The starting design is a nanobody of 113 residues directed at the toxin ParE1/3/4 from Bacillota.

Target sequence: MSGHKVVYSEQAEKDLREIYEYIALTLLEPDIAKGQARRIMDAVVKLHHMPLRHQLYEKEPWRSKGLRVLPVDNYLVFYLPVEKQKTVAVVRIMYGGRNVEEQLLRTDTDK

Starting nanobody: QVQLQESGGGLVQPGGSLRLSCAASGTDIVYLSQGWYRQAPGKERELVASITYSGSTDYAESVEGRFTISRDNVKNTLYLQMNSLKPEDTAMYYCRDSFWGSWGQGTQVTVSS

Modelled complex:
């Protein structure tokens, strides 16, 4: 079950950069920002192994598409295992407190 | 926000070797993936090699087996070891950081008798 290649979509890269920039530049906490980014990236690396072990997102159409959710601190990492390619695609990274469904809908239109 | 500086290019004979370096500067450097691209005169810029945060690598078919991408996480420096160089490898080589969307200024590699 090992050996999945883990990749970030352009939107997920932007999400992570915005999380970093908010903490580092708006909250003026660059060490905290670096730590948060590292914890998210380290958790995402682990998805190369057994990527189907985390829960499917409960709402359609995402559940049927196989979208899975990896919580890291107060953030949610949304990803799609693509078994034919042995790839895990990170689709979005969001603060877990609000507007998740609305942001997922915008992700499809922004691609 | 990150500055990238390539070095190590030059003139080399066919069959020779070069090692390119890309030093990233900044206080708290974060990266997701980094890569080397090249552009020969009159051609589009093409991906040569990439490496991810997890250490996974990819190579263009034209360089696979001859080039090796690596990264020194202590020095925050990306490398491209280029062996068995051919005239077709002549190009300006650029490094790129995906997290910031940053490019270096480029370093020229010329493979010529």
């Amino acid at each position: 079950m090992s050996g999945h290649k883990v990749v970030y979509s352009e939107q997920a890269e932007k999400d992570l950069r915005e999380i970093y920039e908010y903490i580092a530049l708006t909250l003026l906490e660059p060490d905290i920002a670096k730590g948060q980014a590292r914890r998210i990236m380290d958790a995402v690396v682990k998805l190369h192994h057994m990527p189907l072990r985390h829960q499917l997102y409960e709402k359609e159409p995402w559940r049927s598409k196989g979208l899975r959710v990896l919580p890291v601190d107060n953030y949610l990492v949304f990803y799609l295992p693509v078994e034919k390619q042995k790839t895990v695609a990170v689709v979005r990274i969001m603060y877990g407190g609000r507007n998740v469904e609305e942001q997922l809908l915008r992700t499809d239109t922004d691609k | 926000q990150v500055q990238l500086q390539e070095s190590g290019g030059g003139l080399v004979q066919p069959g020779g070797s070069l090692r390119l370096s890309c030093a990233a500067s900044g206080t708290d450097i974060v990266y997701l993936s980094q890569g080397w691209y090249r552009q020969a005169p009159g051609k589009e810029r093409e991906l040569v090699a990439s490496i991810t945060y997890s250490g996974s690598t990819d190579y263009a078919e034209s360089v696979e087996g001859r080039f090796t991408i690596s990264r020194d996480n202590v020095k925050n420096t990306l490398y491209l070891q280029m062996n068995s160089l051919k005239p077709e490898d002549t190009a300006m080589y650029y490094c790129r950081d995906s997290f910031w969307g940053s490019w270096g200024q480029g370093t020229q590699v010329t493979v010529s008798s």

Residues are numbered sequentially along each chain, not by an antibody scheme. All structures and binding effects here are computed, not observed.

The nanobody sits against a mostly helical surface. In CDR1, Asp28 forms a salt bridge with target Lys34, Val30 lies against target Tyr20 and Met41, and Leu32 meets target Tyr8, Glu13, Leu16 and Met41. In CDR2, Tyr53 covers target Met41, Asp42 and Val45, while Asp58 pairs with target Lys5. In CDR3, Phe99 and Trp100 span the target helix from Leu16 to Glu21. Each mutant is compared with the reference, the best design so far.

## Mutant 1

In Ser54Asp/Phe99Leu/Gly101Pro, the original serine touches target Val45, the phenylalanine meets target Leu16, Arg17 and Tyr20, and the glycine has no steady partner. The modelled interaction gets stronger, and this becomes the reference. Asp54 stays beside target Val45, Leu99 keeps target Leu16 and Arg17, and Pro101 also reaches that arginine. Proline may stiffen CDR3, though its contribution is not isolated.

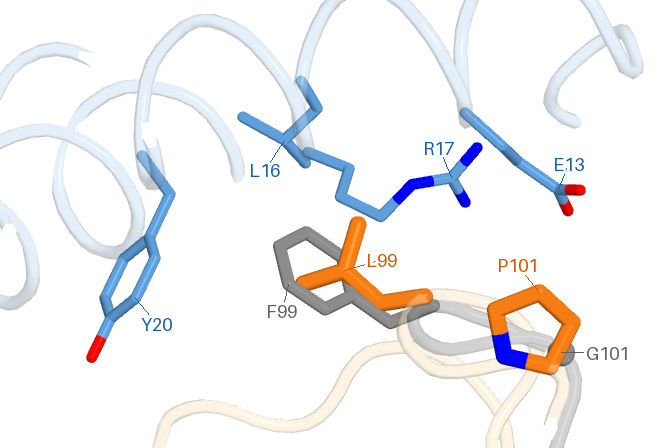
Phe99Leu and Gly101Pro near target Leu16, Arg17 and Tyr20, with old side chains gray, new ones orange and target residues blue. Each close-up shows one of several predicted models, with close polar atoms joined by dashes; the discussion ignores those that don't recur across predictions.

## Mutant 2

Leu32Val/Ser98Thr/Pro101Val replaces a leucine now resting on target Tyr8 and Met41, a serine grazing target Glu13 and Arg17, and the proline against that arginine. The combination is predicted to be very damaging. Thr98 gains a hydrogen bond to target Glu13, but Val32 misses target Met41 and Val101 only brushes target Arg17. Lost packing probably outweighs the new bond.

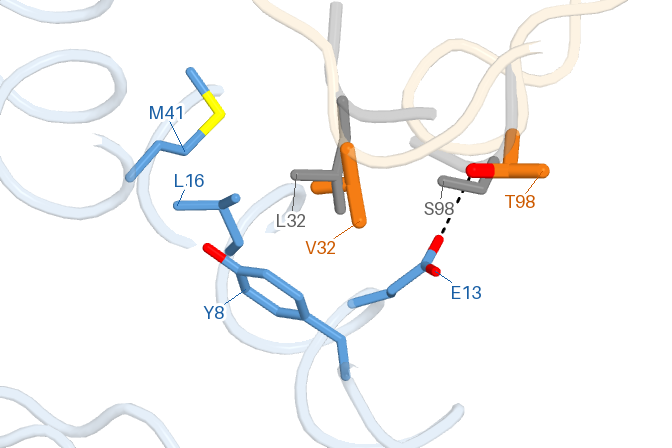
Leu32Val and Ser98Thr near target Tyr8, Glu13 and Met41.

## Mutant 3

Ile29Thr/Leu32Phe/Leu99Phe alters a marginal contact with target Tyr20, Lys34 and Arg38, plus both interface leucines. The modelled interaction gets much weaker, and no reliable pose emerges. Since the starting design accommodates Phe99, suspicion falls more on the other substitutions, perhaps crowding by Phe32.

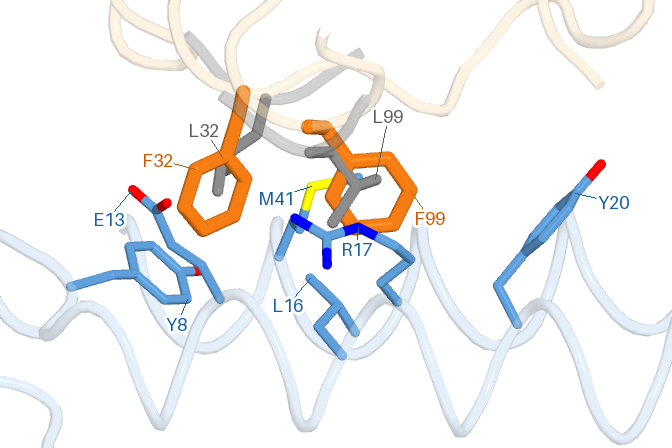
Leu99Phe and Leu32Phe near target Tyr8, Leu16, Arg17 and Met41.

## Mutant 4

Val30Asp/Leu32Met/Tyr53Ile changes three residues surrounding target Met41, including the tyrosine that hydrogen-bonds to target Asp42. Predicted binding falls sharply, leaving the placement uncertain. A charge on this nonpolar patch and the lost tyrosine bond are both plausible costs.

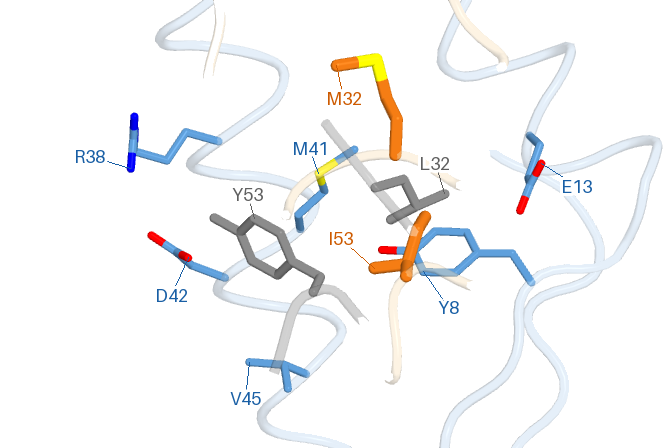
Tyr53Ile and Leu32Met near target Tyr8, Met41, Asp42 and Val45.

## Mutant 5

Leu32Asn changes only the side chain lying against target Tyr8 and Met41. It is predicted to be severely damaging, with no dependable pose. Asparagine is close to leucine in size, so its polarity is the likely problem: burying an amide is costly without hydrogen-bond partners.

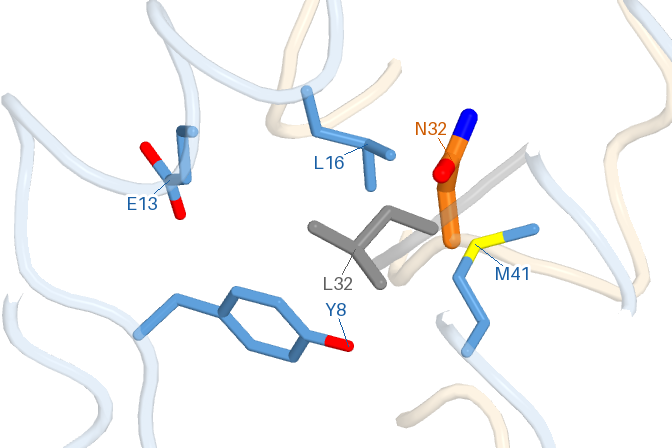
Leu32Asn, overlaid on the reference pose, near target Tyr8, Leu16 and Met41.

## Mutant 6

Asp28Gly removes the side chain paired with target Lys34. It is predicted to be tolerated, with no clear gain, so the reference stays. Gly28 grazes target Tyr20, Leu32 regains target Glu13, and Leu99 stops packing against target Arg17. The salt bridge seems dispensable, as such pairs often are when water competes.

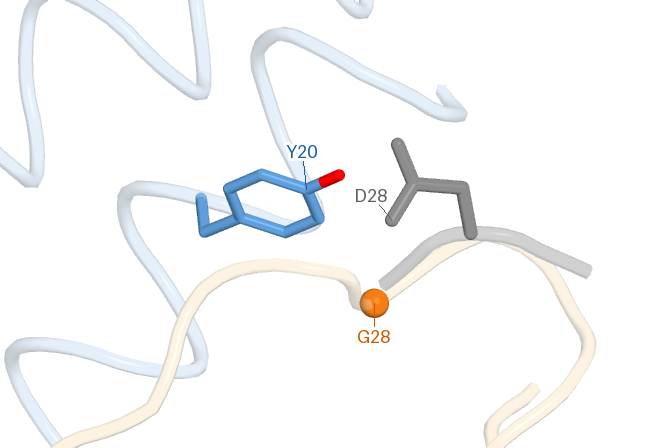
Asp28Gly near target Tyr20, with the reference overlaid on the new pose.

## Mutant 7

Asp28Gln/Val30Tyr/Leu99Phe replaces that same aspartate, the valine against target Tyr20, Ala37 and Met41, and the leucine on target Leu16 and Arg17. The modelled interaction weakens greatly and has no well-defined geometry. Other designs manage without Asp28 or with Phe99, so the bulk of Tyr30 is the leading suspect.

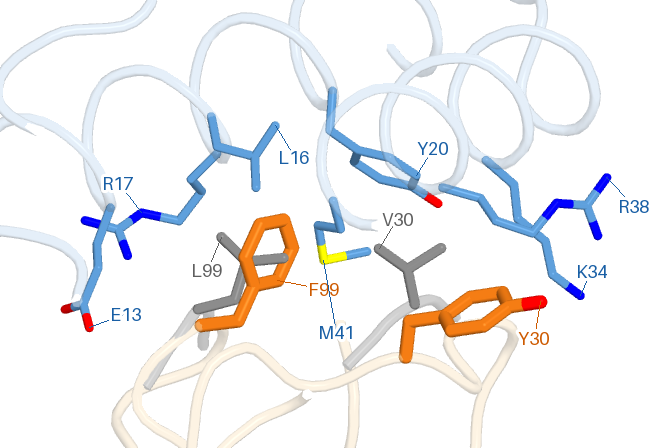
Val30Tyr and Leu99Phe near target Leu16, Arg17, Tyr20 and Met41.

## Mutant 8

Leu99Lys swaps the residue that rests on target Leu16 and Arg17 and hydrogen-bonds to the latter through the backbone. This substitution is predicted to be highly damaging, and no convincing pose remains. Lysine probably covers the target leucine poorly while bringing positive charge near the arginine.

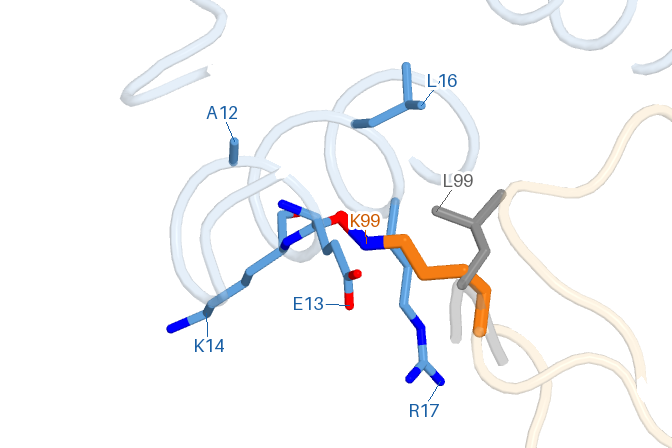
Leu99Lys near target Glu13, Leu16 and Arg17.

## Mutant 9

Asp28Gly/Thr52Gln/Trp100His changes the partner of target Lys34, a threonine without steady contacts, and a tryptophan spread over target Arg17, Tyr20 and Glu21. The set is predicted to be advantageous and becomes the reference.

Gly28 makes a backbone hydrogen bond to target Tyr20, His100 keeps only that tyrosine, and Gln52 finds no lasting partner. Thr27 reaches target Pro30, and the backbone bond to target Arg17 passes from Leu99 to Ser98. Since Asp28Gly alone is neutral, the gain seems to need at least one companion substitution, perhaps letting the loops resettle.

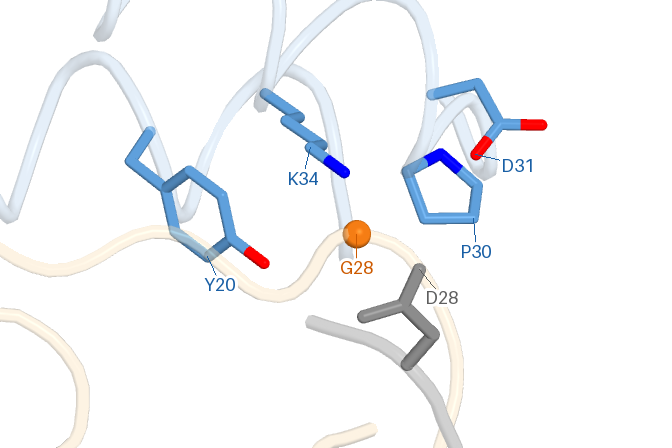
Asp28Gly near target Tyr20, Pro30 and Lys34, with the previous reference overlaid on the new pose.

## Mutant 10

Tyr53Met replaces the ring that covers target Met41, Asp42 and Val45. The modelled interaction gets far weaker, with no trustworthy pose. Nonpolar character alone appears insufficient: methionine offers neither a flat ring nor a hydroxyl for target Asp42.

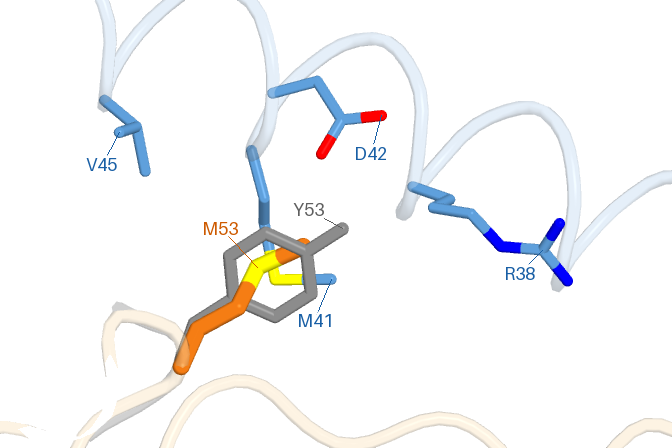
Tyr53Met, overlaid on the reference pose, near target Met41, Asp42 and Val45.

## Mutant 11

Thr27Ile/Gly28Arg/Ser33Ile alters CDR1 residues that respectively touch target Pro30, bond to target Tyr20 and skim target Glu13. Heavy damage is predicted, and the nanobody cannot be placed reliably. Arg28 might be repelled by target Lys34, but any of the three could be responsible.

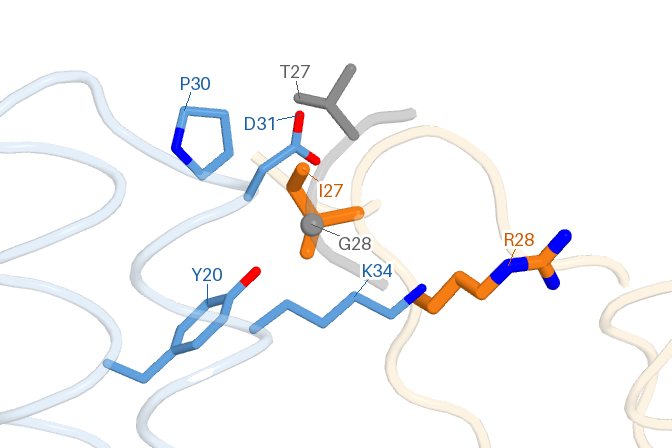
Gly28Arg and Thr27Ile, overlaid on the reference pose, near target Tyr20, Pro30 and Lys34.

## Mutant 12

Gly28Asn adds a side chain where the backbone bonds to target Tyr20. The modelled interaction becomes much weaker. Yet Asn28 keeps that bond, touches target Pro30, Asp31 and Lys34, and hydrogen-bonds to the aspartate, while Thr27 loses target Pro30. These contacts do not explain so large a drop.

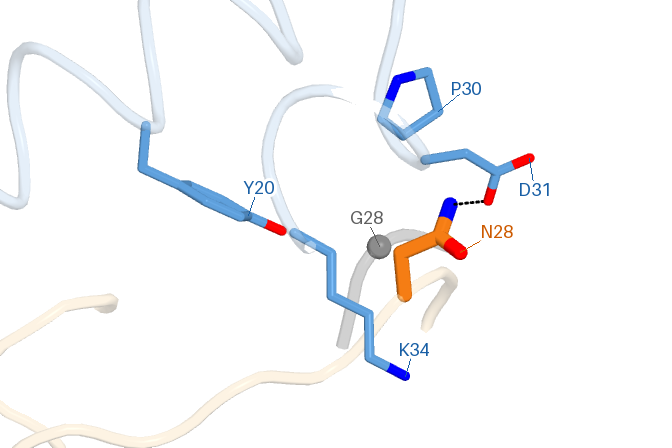
Gly28Asn near target Tyr20, Pro30, Asp31 and Lys34.

## Mutant 13

Gly28Tyr puts an aromatic ring at the same backbone contact. This is predicted to be strongly damaging. Tyr28 has no steady partner, and Thr27, Ser98 and His100 lose their hold on target Pro30, Arg17 and Tyr20, respectively. The ring may disturb how both loops sit.

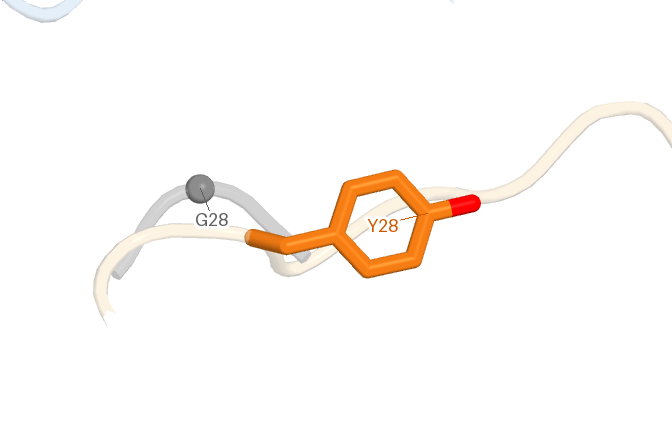
Gly28Tyr, with the reference overlaid on the new pose and no target residue close enough to draw.

## Mutant 14

Tyr31Phe removes the hydroxyl from a CDR1 residue that only skims target Met41. The modelled interaction gets stronger, making this the reference. Phe31 remains peripheral, while Asp54 recovers its contact with target Val45. The benefit may be indirect, through loop packing, as the contacts reveal little.

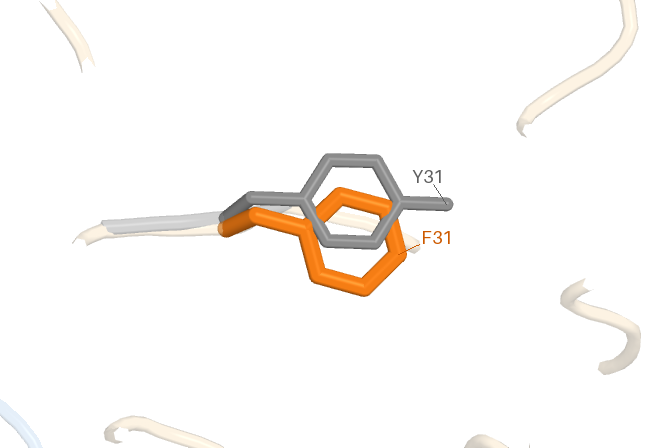
Tyr31Phe, with no target residue close enough to draw.

## Mutant 15

Val30Phe/Leu99His/His100Leu changes the valine now against target Tyr20, Lys34 and Ala37, the leucine on target Leu16 and Arg17, and the histidine on target Tyr20. A large loss of binding is predicted. The nanobody shifts: Phe30 merely grazes target Met41, His99 holds only target Arg17, and Leu100 has no steady contact. The larger residue at 30 may not fit the valine's site.

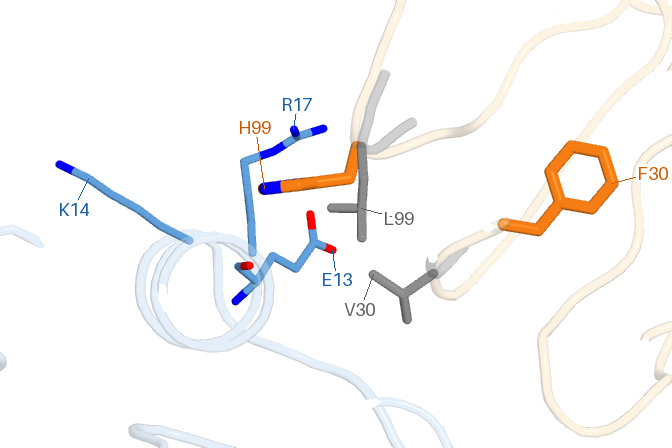
Leu99His and Val30Phe with target Glu13, Lys14 and Arg17, the reference overlaid on the new pose.

## Mutant 16

Val30Leu/Leu99Gly/His100Tyr varies the same three residues around target Leu16, Arg17 and Tyr20. The modelled interaction is far weaker. The pose moves, leaving Leu30 and Gly99 with glancing contacts and Tyr100 with no steady one, and CDR2 leaves target Val45. Losing the leucine side chain at 99 probably contributes.

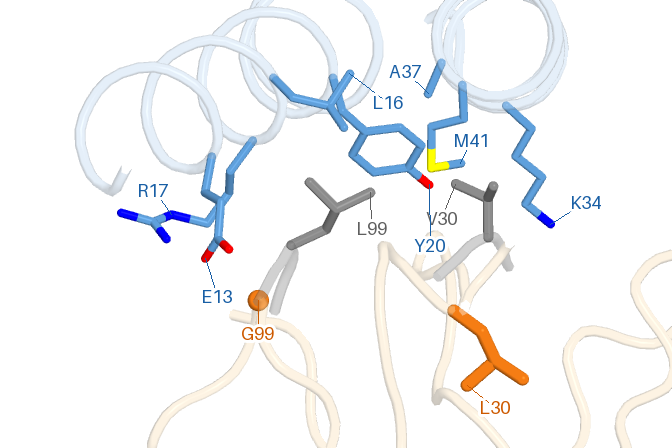
Val30Leu and Leu99Gly near target Leu16, Arg17, Tyr20 and Met41.

## Mutant 17

Gly28Ser/Phe31Tyr/Tyr53His changes the glycine bonded to target Tyr20, the ring skimming target Met41, and the tyrosine bonded to target Asp42. It is predicted to be very damaging, with the pose unresolved. All three may contribute, as the mutant reverses a favorable substitution and alters two sensitive positions.

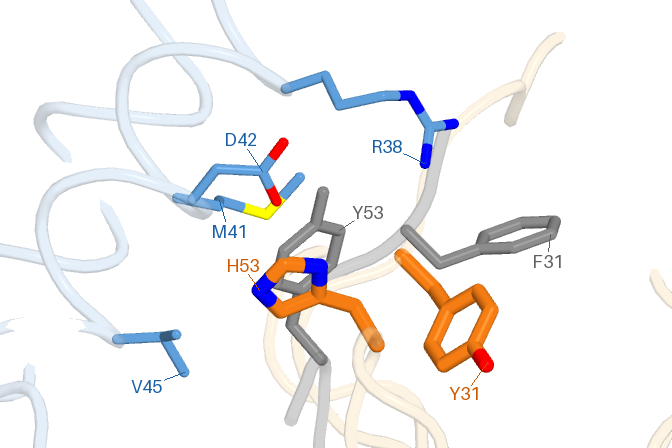
Tyr53His and Phe31Tyr with target Met41, Asp42 and Val45.

## Mutant 18

Val30Phe/Leu32Arg/Tyr53Arg replaces the residues covering target Ala37, Leu16 and Val45, respectively. The modelled interaction weakens drastically, and no credible pose is found. Two charged side chains probably suit this largely nonpolar surface poorly, even with acidic target residues nearby.

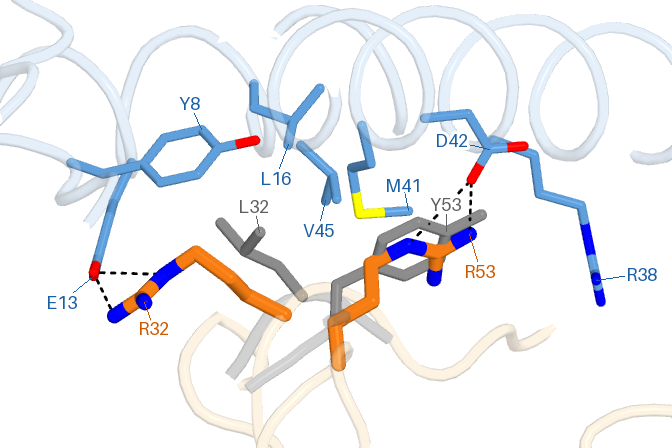
Tyr53Arg and Leu32Arg near target Tyr8, Leu16, Met41 and Asp42.

## What the target wants

The best design is mutant 14, carrying Asp28Gly/Tyr31Phe/Thr52Gln/Ser54Asp/Phe99Leu/Trp100His/Gly101Pro. Its modelled interaction is far stronger than the starting design's, and its interface is predicted with confidence.

Final nanobody: QVQLQESGGGLVQPGGSLRLSCAASGTGIVFLSQGWYRQAPGKERELVASIQYDGSTDYAESVEGRFTISRDNVKNTLYLQMNSLKPEDTAMYYCRDSLHPSWGQGTQVTVSS

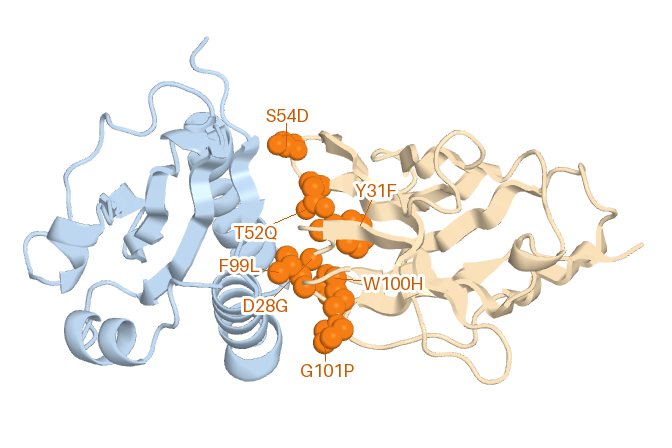
The final complex, with the target pale blue, the nanobody pale orange and side chains that differ from the start as orange spheres.

The predictions favor well-fitted nonpolar packing: Leu32 against target Tyr8, Leu16 and Met41, Leu99 against target Leu16 and Arg17, and Tyr53 across target Met41 and Val45 with a hydrogen bond to target Asp42. Single substitutions support each of these. Compact Val30 also seems preferred, although it is only varied in combination.

Around this core, the predictions favor Gly28, whose backbone bonds to target Tyr20, and phenylalanine over tyrosine at nanobody position 31. His100 on target Tyr20, Pro101 on target Arg17, Asp54 and Gln52 belong to favorable combinations, but their individual value is unknown.

They disfavor polar or charged side chains at nanobody positions 32 and 99, losing the tyrosine at 53, and extra bulk at 30 or, once its backbone bond has formed, at 28. An added hydrogen bond alone is no assurance of stronger predicted binding.